Biochemist: The site on this DUF1902 domain-containing protein from Candidatus Competibacteraceae mixes greasy helical side chains with charged groups and a strand. How does a nanobody satisfy them all?

The target: MTTLEIRAIWDDEAQVWYSVSDEVPGLCVEARTLDELIDIATALTPELLEANRMTPVDPVQLHITAERTTLAKAA

The starting nanobody: QVQLQESGGGLVQAGGSLRLSCAASERISLGSIMGWFRQGPGKEREFAAAIPWVLDSTYYADSVKGRFTISRDNDKNTVYLQMNSLKPDDTAVYYCAALGMYSIQRMIKGDGYDYWGQGTQVTVSS

Folding the sequences together gives this model.
């Protein structure tokens, strides 16, 4: 099993999640929800790996972590 | 530097059909979306249709759904717009554009497209 790391980062100004990955070159995804980003990344990753001649012999899974910073309002 | 060249425009009677082509001068990035936009006389440029370069999903403006079909040929670096049941309101300059990222929101708004063609005129007469 080959595991590839993808970070999903919330852009508070643009109000979207965007993808960052050193392990899937060319992956550049923007979506309004985390679920949408995951769906798109899952569909694109095999195509990007094949185009870059990086397709593993093992099955591929994606490990996706999400990062979002928000203020906790002080009373 | 990608150059986009539209072709296939012209004059057609209402109810007729045209097929637009857009050829890219270089390999289109696999994470890209290709789009068609149009600008009628005195109007703002508006979204017509789009297709991701490696996915099968397609997207259309409500005004063209059921009449226009977008397609692609990756081997030829070309995207097509089949326009059927044309109406005088479809009269516009049609632009091909390439968006170098996958974003549904940017795709529809026309925001962030890196490359645009020079446009091809479509005129639909009564």
């Amino acid at each position: 099993m080959t595991t590839l790391e993808i970070r999903a980062i919330w852009d508070d100004e643009a109000q979207v999640w965007y993808s960052v990955s050193d392990e899937v070159p060319g992956l550049c995804v923007e979506a309004r929800t985390l679920d949408e980003l995951i769906d798109i990344a899952t569909a694109l990753t095999p195509e990007l790996l094949e185009a870059n001649r990086m397709t593993p012999v093992d099955p591929v899974q994606l490990h996706i972590t999400a990062e979002r910073t928000t203020l906790a309002k002080a009373a | 530097q990608v150059q986009l060249q539209e072709s296939g425009g012209g004059l057609v009677q209402a109810g007729g059909s045209l097929r637009l082509s857009c050829a890219a001068s270089e390999r289109i990035s696999l994470g890209s979306i290709m789009g068609w936009f149009r600008q009628g006389p005195g109007k703002e440029r508006e979204f017509a249709a789009a297709i991701p370069w490696v996915l099968d999903s397609t997207y259309y403006a409500d005004s063209v759904k059921g009449r226009f079909t977008i397609s692609r040929d990756n081997d030829k670096n070309t995207v097509y717009l089949q326009m059927n049941s044309l109406k005088p309101d479809d009269t516009a300059v049609y632009y091909c554009a390439a968006l170098g990222m996958y974003s549904i929101q940017r795709m529809i708004k026309g925001d962030g497209y890196d490359y645009w063609g020079q446009g091809t005129q479509v005129t639909v007469s009564s």

Structural biologist: The structures are computed, so read every binding effect as a prediction too, not a measurement. Numbering is sequential along each chain, not by an antibody scheme. Initially, the binder's CDR1 and CDR2 lie against a target helix, while CDR3 meets both that helix and the strand.

Biochemist: Tell me whether G31H with R106N affects binding.

Structural biologist: It seems to: predicted binding weakens sharply. In the parent sequence, our best so far, CDR1 Gly31 grazes target Leu48, and CDR3 Arg106 forms a salt bridge with target Glu30. The variant has no reliable pose. Lost charge or added bulk could be responsible.

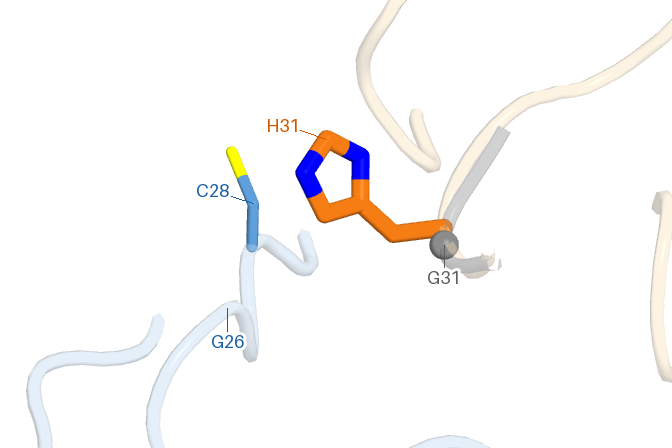
G31H near target Gly26 and Cys28, with the old residue gray, the new orange and the target blue. Only one of the repeated predictions is pictured each time, with dashes for its possible hydrogen bonds; the description keeps to bonds found in a majority of the models.

Biochemist: True or false: L55M with Y102G strengthens binding.

Structural biologist: False; modelled binding gets far weaker. CDR2 Leu55 rests on target Ala43 and Leu44. CDR3 Tyr102 makes backbone hydrogen bonds with target Cys28 and Glu30, and lies against Ile40 and Leu44. Glycine removes the ring and may loosen the loop, but the variant cannot be placed confidently, and methionine may contribute.

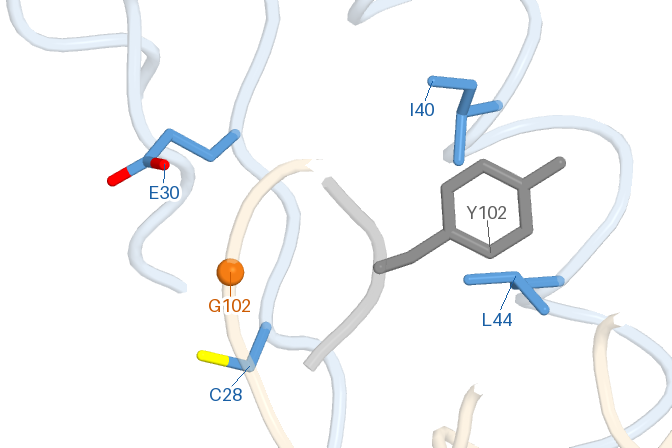
Y102G laid onto the parent's pose, with target Cys28, Glu30, Ile40 and Leu44.

Biochemist: Is Y102D with S103A deleterious?

Structural biologist: Yes, severely so in the prediction, with no dependable pose. Aspartate would bring charge to the target's hydrophobic Ile40 and Leu44, while alanine lacks the hydroxyl that binder Ser103 offers for hydrogen bonding to target Glu30.

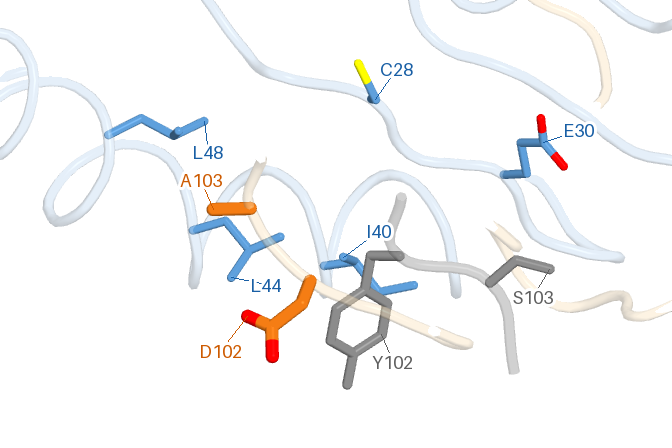
Y102D and S103A with target Cys28, Glu30, Ile40, Leu44 and Leu48.

Biochemist: After Y102F, how well does the nanobody bind?

Structural biologist: About as well as before, by prediction. Phenylalanine keeps the backbone bonds and the packing against target Ile40 and Leu44, so the hydroxyl looks dispensable. Binder Leu55 loses touch with target Ala43. The parent sequence stays.

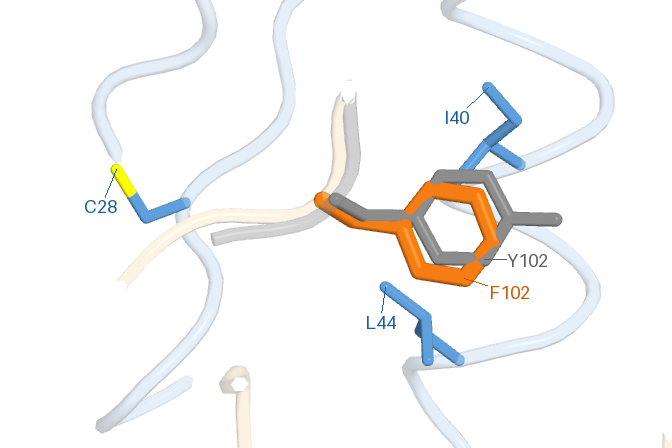
Y102F with target Cys28, Ile40 and Leu44.

Biochemist: Tell me whether S103D affects binding.

Structural biologist: It appears to: computed binding falls steeply, and no convincing pose emerges. Binder Ser103 hydrogen-bonds to target Glu30, so aspartate probably sets two negative charges side by side.

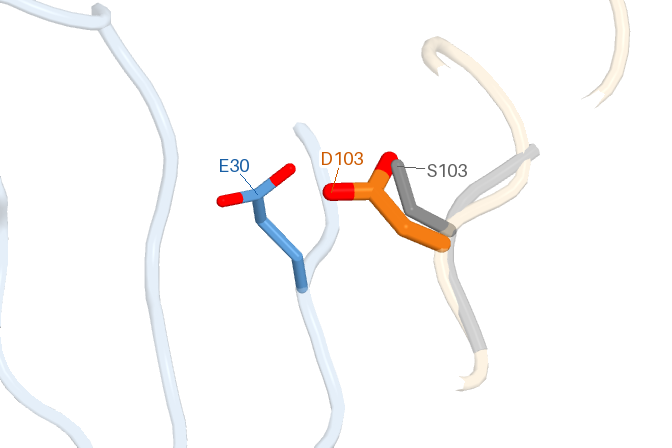
S103D laid onto the parent's pose beside target Glu30.

Biochemist: True or false: L30W with Y102K strengthens binding.

Structural biologist: False; expected binding is much weaker. CDR1 Leu30 sits against target Ala51, but where the replacements settle is uncertain. Lysine plausibly suits the ring's hydrophobic surroundings poorly, though this step cannot separate the changes.

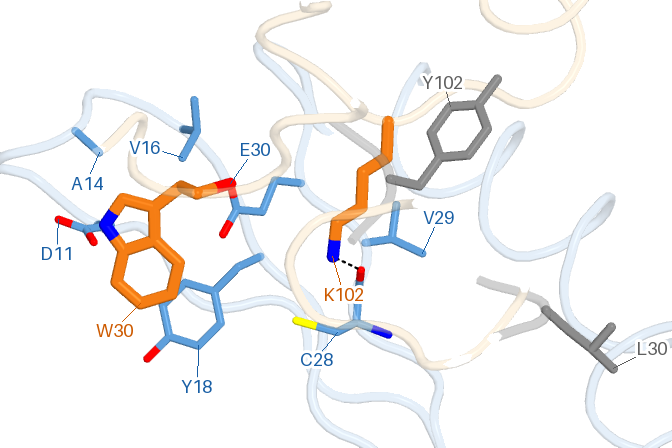
Y102K and L30W, with target residues including Cys28, Val29 and Glu30.

Biochemist: Is Y102V with S103F deleterious?

Structural biologist: Yes, it is predicted to be very harmful, and the pose becomes uncertain. Valine may not reach target Ile40 and Leu44 as the ring does, and phenylalanine replaces a small hydrogen-bonding partner of target Glu30 with nonpolar bulk.

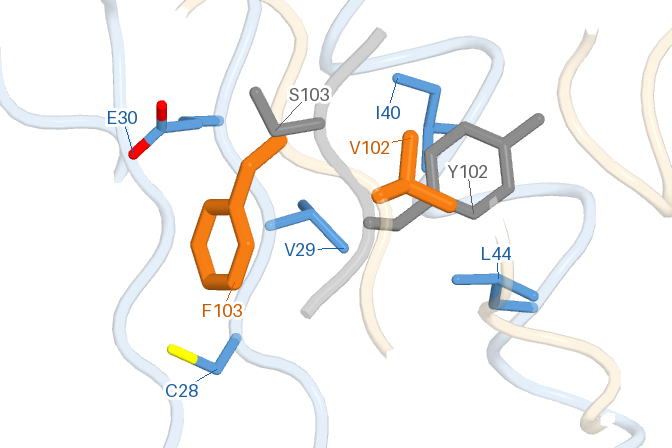
Y102V and S103F with target Cys28, Val29, Glu30, Ile40 and Leu44.

Biochemist: After Y102L with R106K, how well does it bind?

Structural biologist: Probably far less well; the model finds no trustworthy pose. Leucine stays hydrophobic and lysine positive, so shape may matter: a flat ring against the target helix, arginine's broad guanidinium against target Glu30, or both.

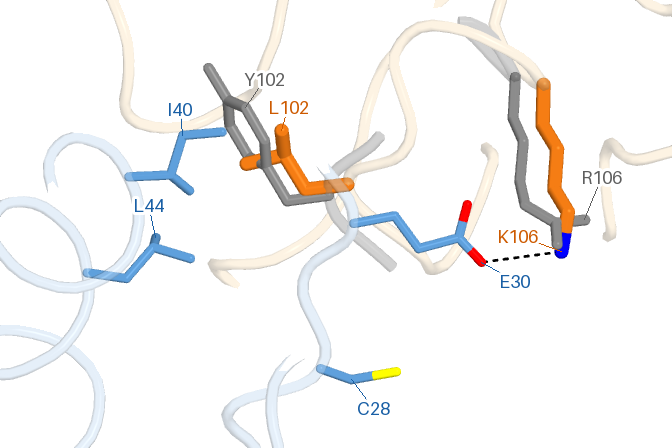
Y102L and R106K with target Cys28, Glu30, Ile40 and Leu44.

Biochemist: Tell me whether R27K affects binding.

Structural biologist: It doesn't appear to in the prediction. CDR1 Arg27 only brushes target Ala51, and lysine makes no consistent contact, which suggests a peripheral position. The starting design remains the parent sequence.

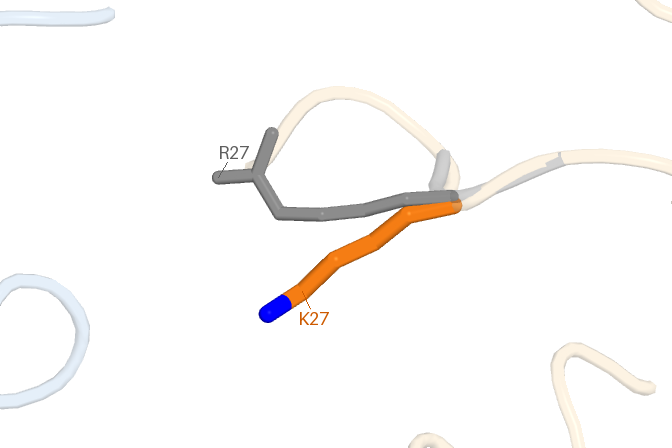
R27K, with the old binder laid onto the new pose and no target residue near enough to draw.

Biochemist: True or false: V54L strengthens binding.

Structural biologist: True, predicted binding improves. CDR2 Val54 leans on target Glu47; leucine keeps that contact and also reaches Leu44 and Leu48. The longer side chain probably buries more of the helix's greasy face. This becomes the parent sequence.

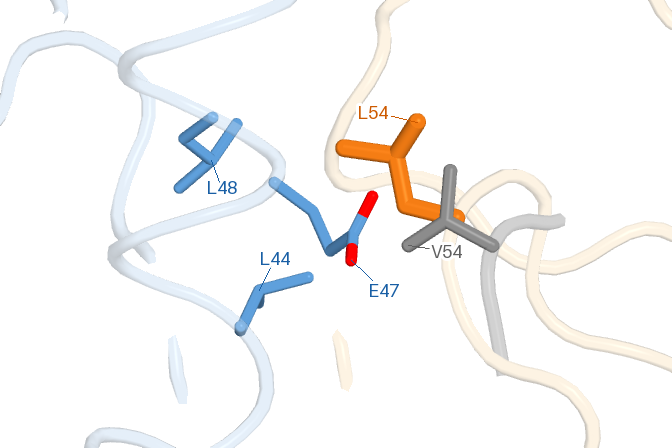
V54L with target Leu44, Glu47 and Leu48.

Biochemist: Is Y102I with R106Y deleterious?

Structural biologist: Yes, strongly, as modelled. The binder gives up both the ring against target Ile40 and the charge pairing with target Glu30. Either loss could explain why no clear pose remains.

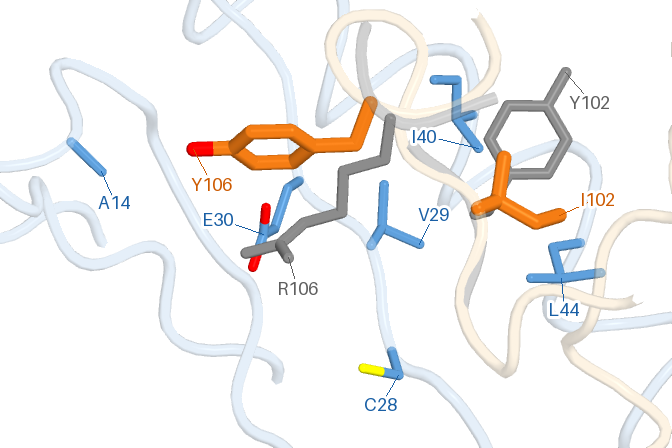
Y102I and R106Y with target residues including Cys28, Glu30, Ile40 and Leu44.

Biochemist: After G31Q with I104R, how well does it bind?

Structural biologist: Much less well, by prediction, and without a settled pose. Binder Gly31 only skims target Gly26 and Leu48, as CDR3 Ile104 does target Glu36. Such light contacts don't explain the loss.

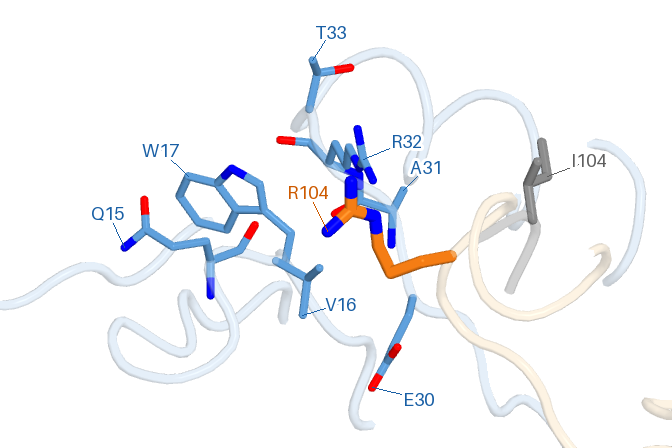
I104R laid onto the parent's pose, with target residues including Val16, Trp17, Glu30 and Arg32.

Biochemist: Tell me whether Y102F with Q105D affects binding.

Structural biologist: It seems to: computed binding improves. Binder Phe102 retains the backbone bonds and its contact with target Ile40. CDR3 Gln105 hardly reaches target Val16 and Arg32, whereas aspartate settles against Arg32. Since Y102F alone is neutral in the earlier background, charge attraction is the likelier cause, though Q105D is not tested alone. Both changes enter the parent sequence.

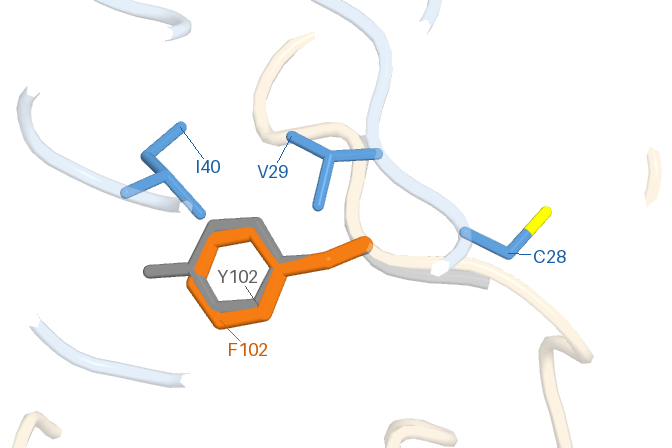
Y102F with target Cys28, Val29 and Ile40.

Biochemist: True or false: L54V with F102N strengthens binding.

Structural biologist: False; predicted binding gets far weaker. Binder Val54 keeps target Glu47 but loses Leu44 and Leu48, reversing the earlier gain. Binder Asn102 preserves the backbone bonds and touches target Ile40 and Leu44, so its contacts show no defect, although a polar amide may suit those neighbours poorly.

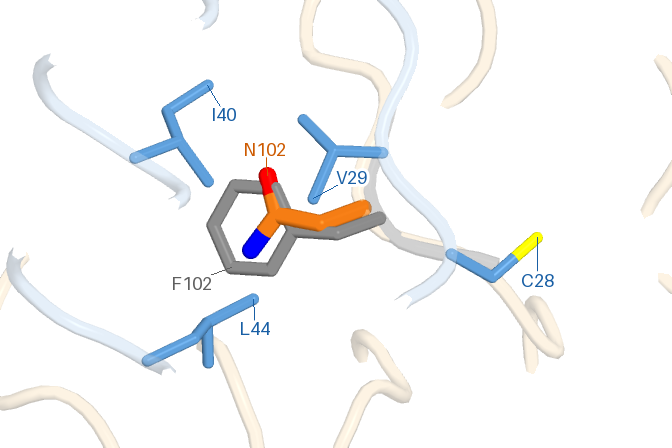
F102N with target Cys28, Val29, Ile40 and Leu44.

Biochemist: Is L54N with L55V deleterious?

Structural biologist: Yes, the expected loss is large, with no reliable pose. These binder leucines together cover target Ala43, Leu44, Glu47 and Leu48. Making one polar and shortening the other probably undermines that hydrophobic cover.

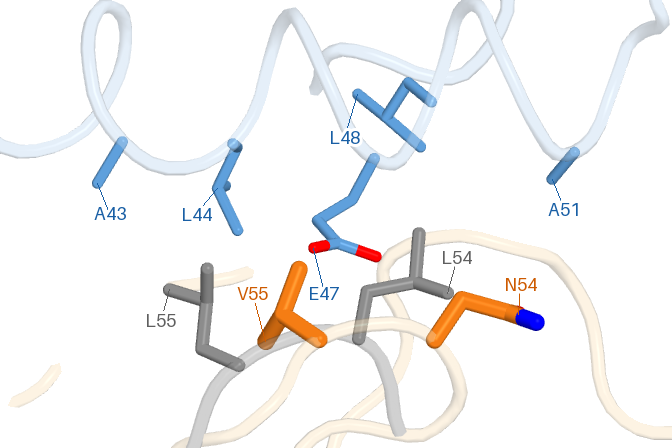
L54N and L55V with target Ala43, Leu44, Glu47, Leu48 and Ala51.

Biochemist: After L30W with M101I, how well does it bind?

Structural biologist: Probably better than before, the model says. Binder Trp30 rests on target Ala51, as leucine does. In CDR3, Met101 contacts target Cys28 and Glu30, while isoleucine keeps only Glu30. Binder Leu54 also gains target Ala51. The fit against the helix may be snugger, but neither change earns separate credit. Both are kept, which points to Y102K as the likelier problem in the earlier L30W pairing.

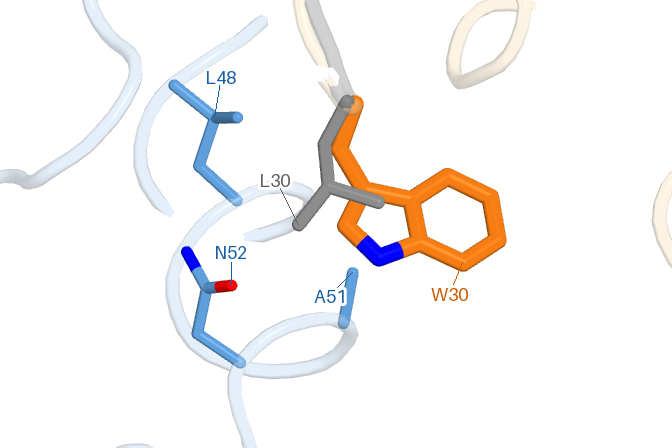
L30W with target Leu48, Ala51 and Asn52.

Biochemist: Which design is best overall?

Structural biologist: The one carrying L30W, V54L, M101I, Y102F and Q105D. It is predicted to bind far better than the start, with a confidently modelled interface.

Its sequence: QVQLQESGGGLVQAGGSLRLSCAASERISWGSIMGWFRQGPGKEREFAAAIPWLLDSTYYADSVKGRFTISRDNDKNTVYLQMNSLKPDDTAVYYCAALGIFSIDRMIKGDGYDYWGQGTQVTVSS

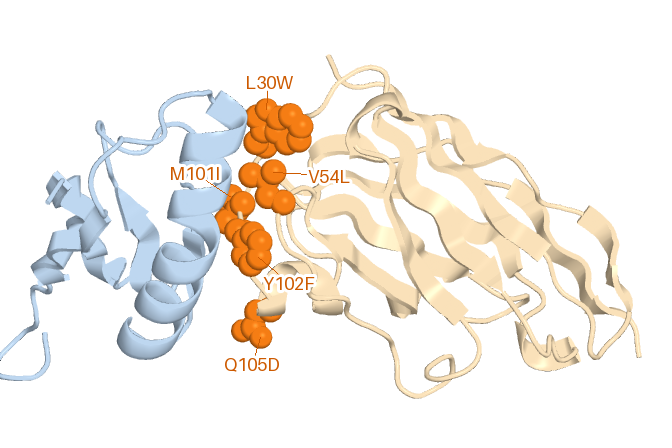
The whole final complex, with the target pale blue, the binder pale orange and side chains differing from the start as orange spheres.

Biochemist: So what does this target want from a binder?

Structural biologist: The predictions favor an aromatic residue at binder position 102, its backbone bonded to target Cys28 and Glu30 and its ring against Ile40 and Leu44. Along the target helix they favor hydrophobic cover from binder Leu54 and Leu55, plus Trp30, which is supported only together with Ile101 by the strand.

They also favor complementary charges. In the final model, binder Arg106 forms a salt bridge with target Glu30, with the binder's small, neutral Ser103 alongside. Binder Asp105 forms another with target Arg32, although binder Lys109 leaves a like charge near that arginine.

They argue against an acid at binder position 103. Nonaromatic residues at 102, replacements for Arg106, shorter or polar side chains at 54 and 55, and bulk at Gly31 also look risky, though those warnings rest mostly on paired changes.